Researcher: The target is an ArsR family transcriptional regulator from Clostridia, with this sequence: MITMNHIETIKALGDNTRFKIIELLISHDYCVGALANNLGLTKAAVSQHLKVLRQAGIVWGEKRGYFTHYTVNKEVLKELSELFFELHKQSRVENTTCNKGCHNK

The starting design is a 75-residue minibinder: SRRRRRRAYRRILVRRRRIYRREGYNDIANLINAVIDIIDDDDDLIGDAELEDIVIDAIATGARRYRAKKKKKQQ

The predicted pose of the binder on its target:
Amino acid sequence: MITMNHIETIKALGDNTRFKIIELLISHDYCVGALANNLGLTKAAVSQHLKVLRQAGIVWGEKRGYFTHYTVNKEVLKELSELFFELHKQSRVENTTCNKGCHNK
Amino acid sequence: SRRRRRRAYRRILVRRRRIYRREGYNDIANLINAVIDIIDDDDDLIGDAELEDIVIDAIATGARRYRAKKKKKQQ
């Protein structure tokens, strides 16, 4: 189940272009050329972004004839959603005193 | 062979990168460098036809941007 450190996954997604790539790949069966055209980037730039996503375990590539096609690992996205939801549920640990004098006033 | 073809692409790209850096067009040189990095990864995921497409795209884009920069310089 664990295939990647959550922080490395978040770092890989924390880029405007890479997040757009994920959104497009979830909705469309795009190759590098189609992604490049949609994003206004060179094919090399898109390939480099896909490498970062691939190394973070967020996508995988598969040769289909002349071109490589990429698939989003939705289990990684599900794991992140669960992580964020658990953080959302956490409650602050209450201290009655703080050596810095932040509470009890 | 696959290795021989990729080495040939790499030689062409290195030559172009050097020229662009020497003339001070580092942004164009970096565009070319991105393809060299793809070749050097050599992970076998990208096939020969797709690599050729990426190489042609980069060379054409680089040449276009170079011409545009020269036109601005002459104004």

How does it sit on the target?

Modeller: All the structures and outcomes here are computed predictions, plausible but untested by experiment. The binder uses its second and third helices and the loop between them. Its L31, I38, I54 and T61 cover target T42 and A44, while its D41, D43 and D53 form salt bridges with target K51, R54 and K43, respectively. In the loop, binder L45 nestles among target R54, G61, T68 and Y70.

Researcher: What happens with A34T and V35A in the binder's second helix?

Modeller: The pair gives a predicted gain and becomes the working design. A34 only grazes target A44 and Q48, whereas T34 rests against A44. Position 35 stays in light contact with that alanine. Binder I38 also gains contact with target Q48, and binder L45 with target E62. Threonine may fill space that alanine leaves open, but neither substitution can be credited alone.

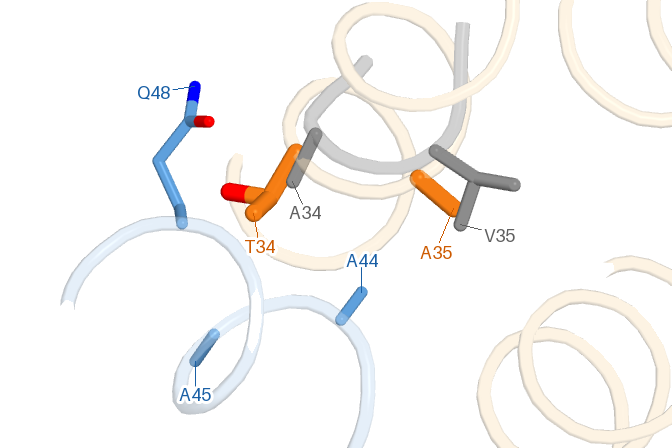
A34T and V35A near target A44, A45 and Q48, with old side chains gray, new ones orange and target residues blue. Dashes in these pictures mark polar contacts in a single prediction; the discussion ignores those that don't recur across predictions.

Researcher: And D44L in the loop with E50L in the third helix?

Modeller: Predicted binding is reduced. Position 44 keeps its backbone hydrogen bond to target K63. E50 lies against target F67 and hydrogen-bonds to T68, and leucine trades those contacts for target V32. Binder L45 also stops packing against T68, so a looser hold on that target strand may be the cost.

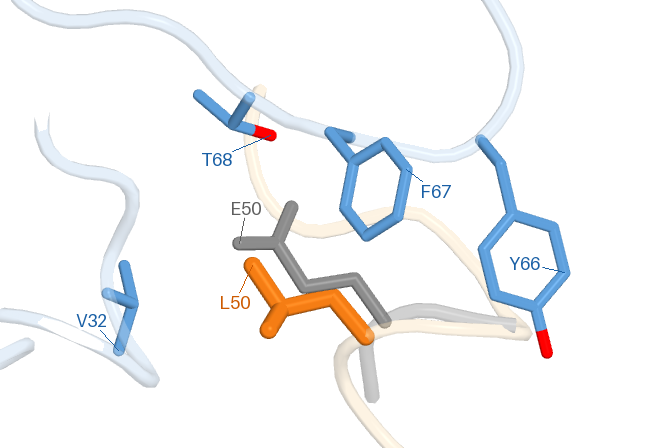
E50L beside target V32, Y66, F67 and T68.

Researcher: What about I38L with L45D?

Modeller: This design is predicted to bind more weakly. L38 meets target A44, S47 and Q48, just as isoleucine does. D45 makes a salt bridge with target R54 but gives up leucine's broad packing and its backbone hydrogen bond to target T68. The charge pair seems a poor replacement.

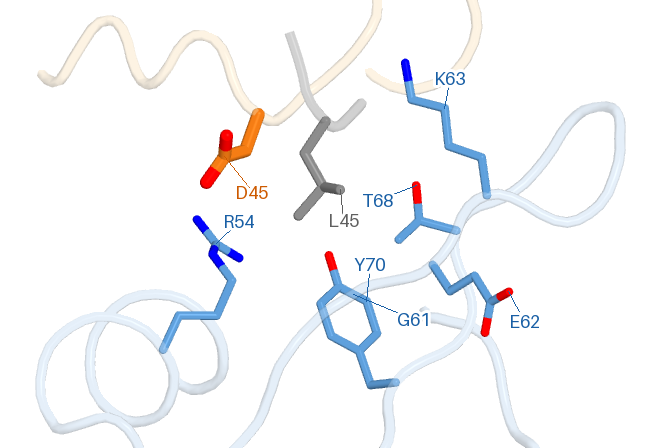
L45D with target R54, G61, E62, K63, T68 and Y70.

Researcher: How do D43V and D53S fare?

Modeller: They come out behind in the prediction. Valine only brushes target R54, where D43 forms a salt bridge. S53 hydrogen-bonds to target K43, but lacks aspartate's salt bridge and its packing against target K43 and F67. Acids probably suit these positions because they face positive charges.

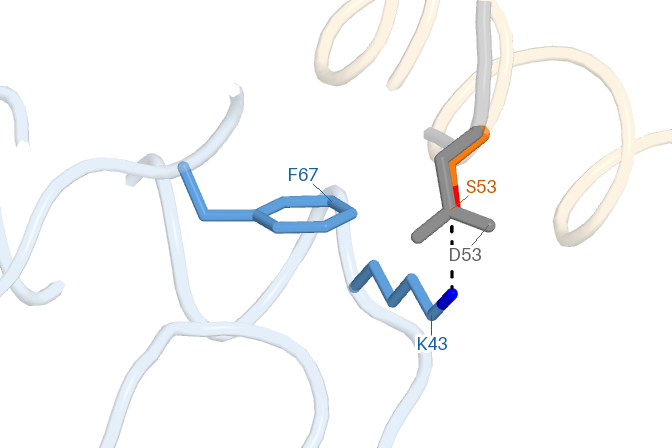
D53S next to target K43 and F67.

Researcher: Suppose the substitutions are L45G, A49V and D57E.

Modeller: That is a large predicted loss, and the binder cannot be placed reliably. In the working design, A49 touches target Y66, and D57 hydrogen-bonds to the backbone of target K43. Glycine removes the well-packed L45 side chain and makes the loop more flexible, a plausible cause, though the other substitutions may contribute.

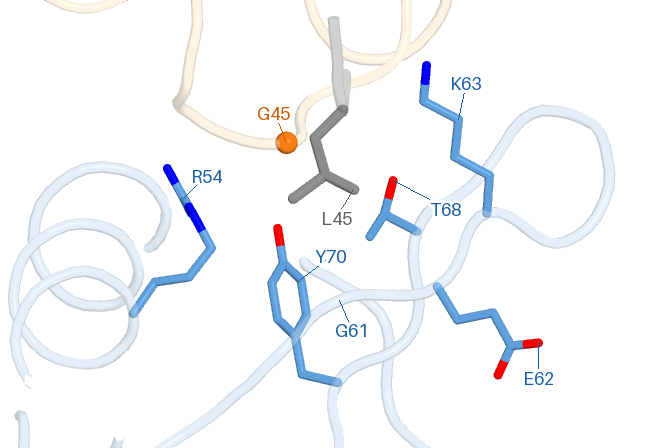
L45G among target R54, G61, T68 and Y70.

Researcher: What do A49D and I54V do in the third helix?

Modeller: They are expected to hurt badly. D49 keeps alanine's contact with target Y66 and adds a backbone hydrogen bond, while V54 keeps target A44 and also meets K43. Those contacts do not explain the loss. Binder L45 does lose packing against target E62 and T68, which may indicate a disturbed loop.

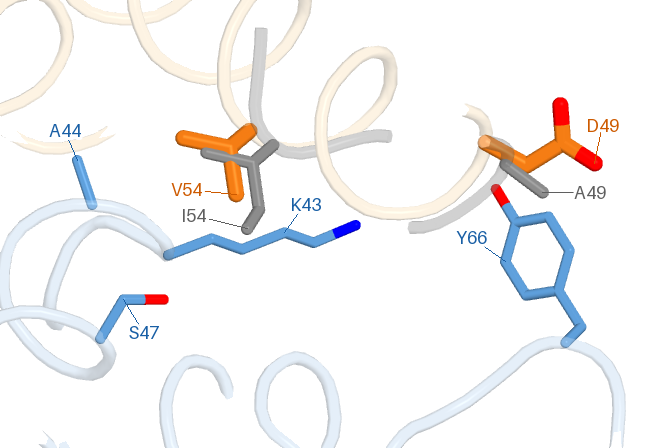
I54V and A49D with target K43, A44, S47 and Y66.

Researcher: And L31A together with D53F?

Modeller: Predicted binding is sharply reduced. L31, in the second helix, leans on target T42, while the shorter alanine finds no lasting contact. F53 still meets target F67 but loses the packing and salt bridge with K43. Binder D57 picks up a salt bridge to that lysine, apparently without making up the difference.

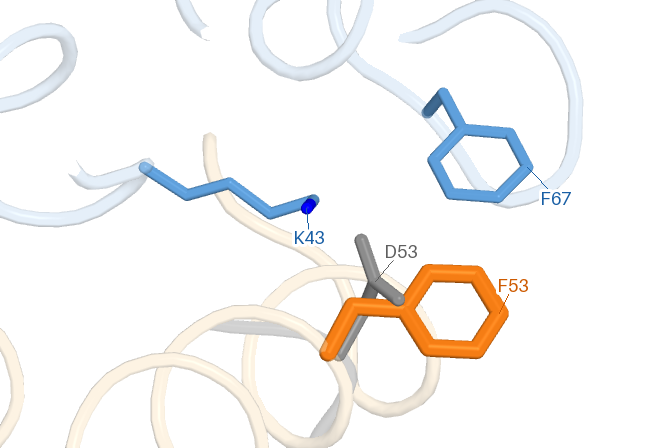
D53F beside target K43 and F67.

Researcher: What follows from L31E and L45N?

Modeller: A predicted loss. E31 replaces packing against target T42 with a hydrogen bond. N45 preserves the backbone bond to target T68, but its packing shrinks to target R54. Packing also disappears between binder I38 and target S47, and between binder D41 and target K51. Polar side chains seem to cover these surfaces less well than the leucines.

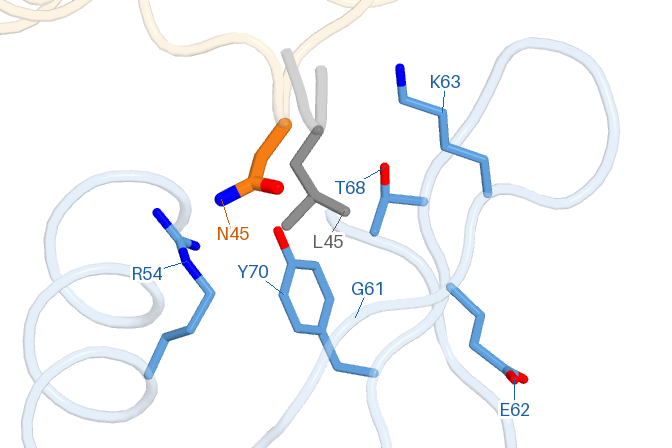
L45N with target R54, G61, T68 and Y70.

Researcher: How about D43P, L45F and I54F?

Modeller: The design falls far behind in the prediction, with no dependable arrangement on the target. Proline removes the acid facing target R54. The rings may be too bulky for the site that L45 occupies, or for the space I54 fills beside target A44, but there are no trustworthy new contacts to confirm that.

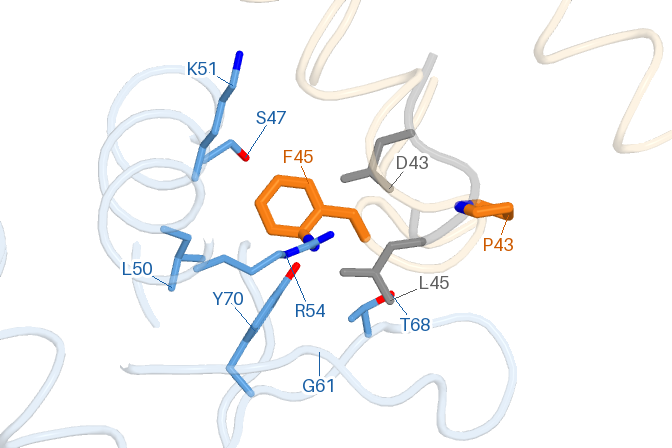
L45F and D43P near target K51, R54, G61, T68 and Y70.

Researcher: What do A35K and D37S do in the second helix?

Modeller: That design is predicted to bind much more weakly, and its placement is uncertain. A35 only skims target A44, as D37 does target Q48, so the old contacts explain little. A long lysine may crowd the interface, and the shift toward positive charge may suit this basic site poorly.

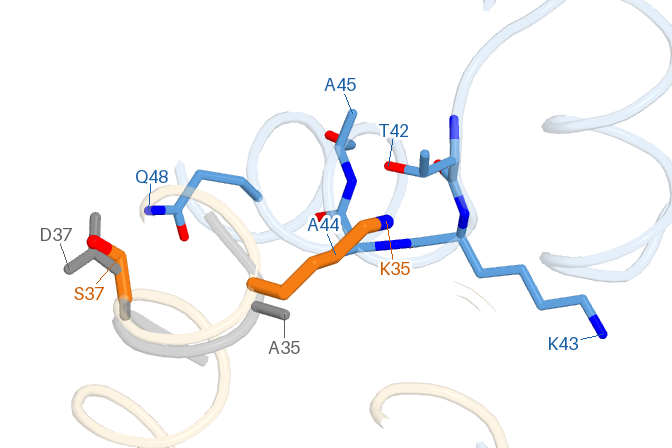
A35K and D37S overlaid on the working design's pose, near target T42, K43, A44, A45 and Q48.

Researcher: And D41Y with I46S?

Modeller: Here the predicted loss is large, and no convincing complex emerges. Tyrosine cannot reproduce the salt bridge from D41 to target K51. I46, in the loop, has only a glancing contact with target T68, though it might help shape the binder. Either substitution could be responsible.

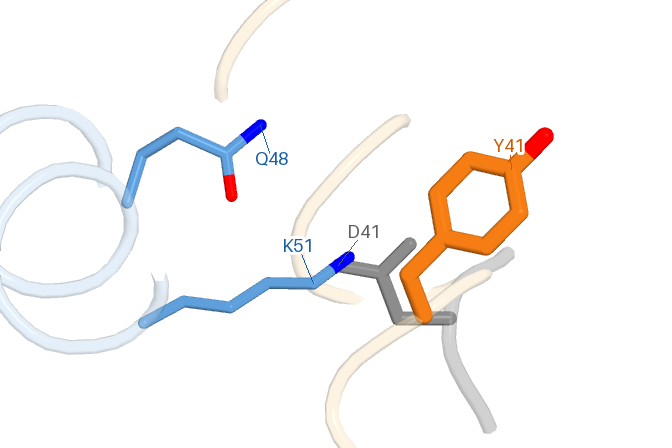
D41Y overlaid on the working design's pose, beside target Q48 and K51.

Researcher: What happens with I38V and Q74N?

Modeller: Predicted binding is improved, and both join the working design. V38 keeps contact with target A44 and Q48 while releasing S47. Position 74, in the third helix, has no consistent target contact before or after. Binder D41 gains a hydrogen bond to target Q48, and binder L45 loses target E62. The smaller valine may let the helix settle better, though its effect is not isolated.

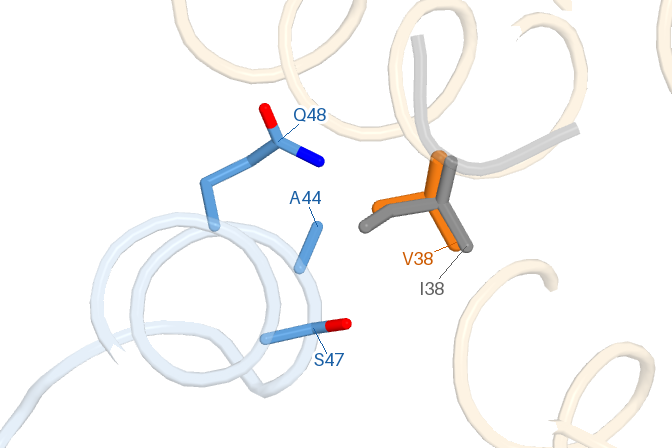
I38V against target A44, S47 and Q48.

Researcher: How do D44E, I54E and D57Y fare?

Modeller: They are expected to hurt greatly, leaving the binder's position unresolved. I54 sits against target K43 and A44, where glutamate might bury a charge. Tyrosine replaces the small acid that bonds to the backbone of target K43. What becomes of the backbone bond from position 44 to target K63 is unknown.

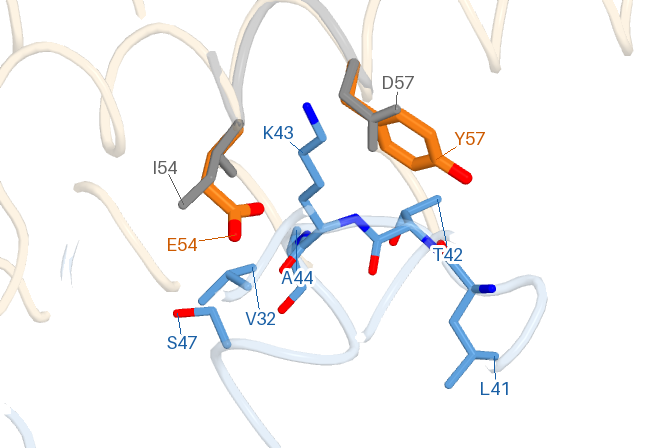
I54E and D57Y overlaid on the working design's pose, near target V32, T42, K43 and A44.

Researcher: What about V38L with L45D?

Modeller: This comes out far behind the working design in the prediction. L38 keeps target Q48 but exchanges A44 for S47. D45 lies against target R54 and forms a salt bridge with it, abandoning G61, T68 and Y70. Again, aspartate appears unable to do leucine's job.

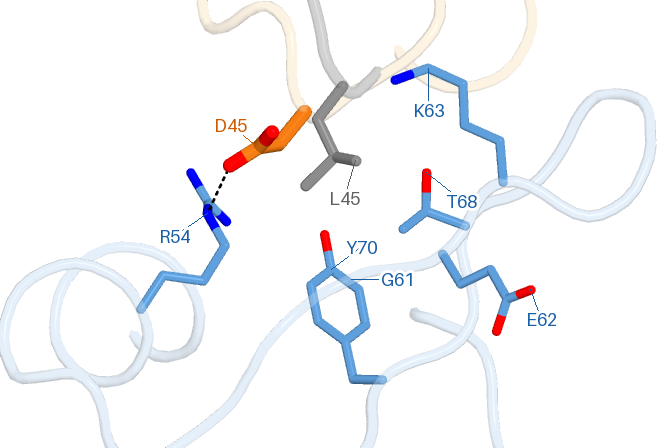
L45D beside target R54, G61, T68 and Y70.

Researcher: And T34L, E50F and T61S?

Modeller: Predicted binding is essentially unchanged, so the working design stays. L34 meets target A44 and A45 instead of A44 and Q48. S61 has a fainter contact with target T42 than threonine, and binder I54 loses target K43. F50 gives up glutamate's hydrogen bonds to target T68, but lies against V32, F67 and T68 and bonds backbone to backbone with target Y66. Gains and losses may cancel.

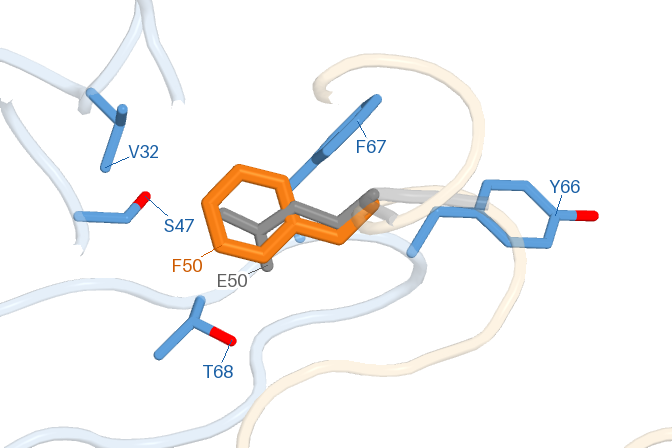
E50F among target V32, S47, Y66, F67 and T68.

Researcher: What do I39V, D43E and D44P do?

Modeller: This design is predicted to bind more tightly and becomes the working design. Position 39 has no persistent target contact either way. E43 retains the salt bridge to target R54, and P44 the backbone bond to target K63, while binder D41 loses its hydrogen bond to target Q48. The contacts do not account for the gain. Proline might stiffen the loop in a useful shape, or glutamate might reach the arginine more comfortably.

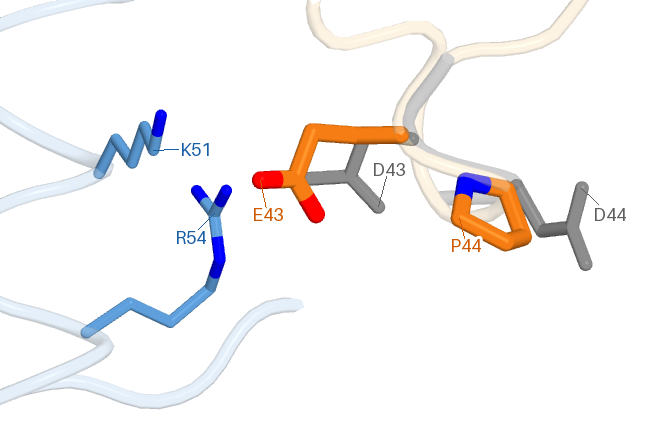
D43E and D44P with target K51 and R54.

Researcher: How about V38T and T61L?

Modeller: The pair brings a large predicted loss. T38 hydrogen-bonds to target Q48 in place of valine's packing against A44 and Q48, and L61 only grazes target T42, where threonine sits snugly. Binder D41 regains its bond to target Q48, but binder D53 loses target F67. The added hydrogen bonds seem not to repay the lost packing.

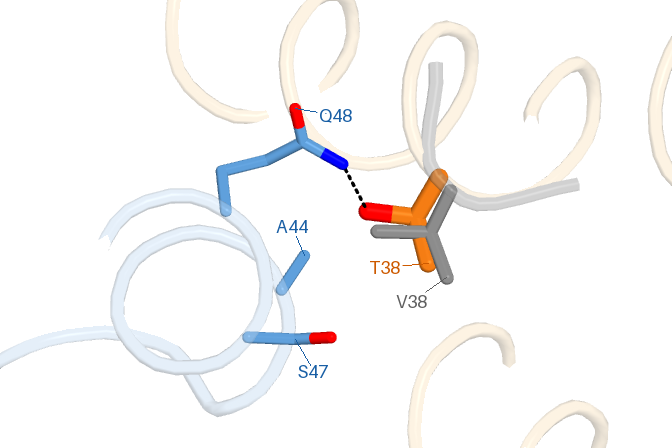
V38T near target A44, S47 and Q48.

Researcher: And D41N, E43S and E50Q?

Modeller: Predicted binding is reduced. N41 hydrogen-bonds to target Q48 and K51 but has no salt bridge, and S43 lets go of target R54. Q50 keeps target F67 without the hydrogen bonds to T68. Binder L45 also loses packing against target G61, T68 and Y70. Together, these acids may both attract the target and keep the loop seated.

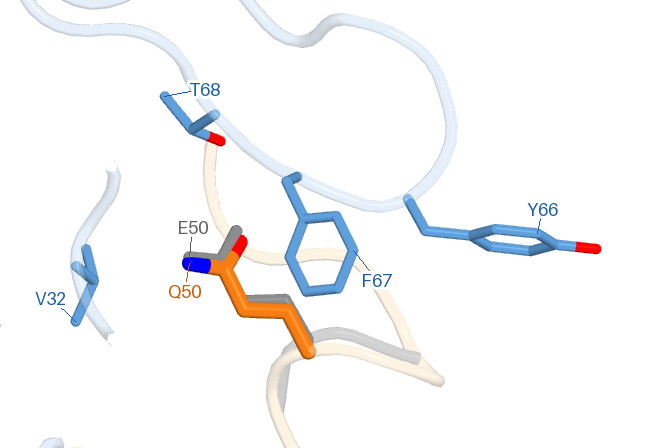
E50Q beside target V32, Y66, F67 and T68.

Researcher: Which design is best overall?

Modeller: The one carrying A34T, V35A, I38V, I39V, D43E, D44P and Q74N. It comes out far ahead of the start in the prediction, with a confidently modelled interface. Its sequence is: SRRRRRRAYRRILVRRRRIYRREGYNDIANLINTAIDVVDDDEPLIGDAELEDIVIDAIATGARRYRAKKKKKNQ

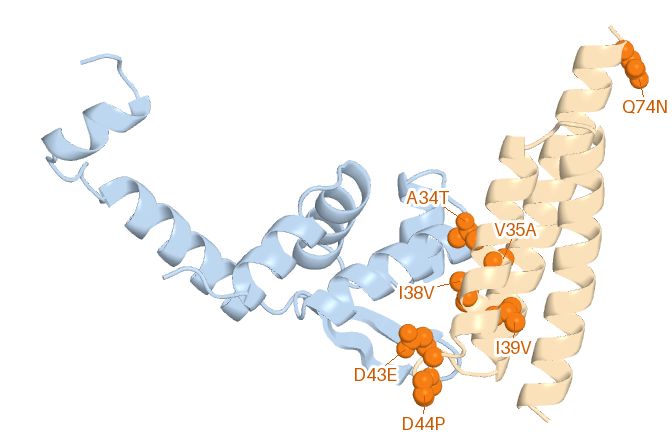
The whole final complex, with the target pale blue, the binder pale orange and side chains that differ from the start as orange spheres.

Researcher: So what does this target want from a binder?

Modeller: The predictions favor leucine at binder position 45, seated among target R54, G61, T68 and Y70. Designs with aspartate, asparagine, glycine or phenylalanine there all fall behind, though always alongside other substitutions. They also favor acids at binder 41, 43 and 53, facing target K51, R54 and K43, with binder D57 holding the backbone of K43. Binder 50 suits glutamate bonded to target T68, although phenylalanine appears tolerated, and binder 44 accepts proline because its contact runs through the backbone.

Around target T42, A44 and Q48, the predictions favor close packing by modestly sized side chains: binder L31, T34, V38, I54 and T61, with a small alanine at 35. They argue against stripping away the acids, putting bulk or charge at 35 or 54, and trading snug nonpolar contacts for hydrogen bonds.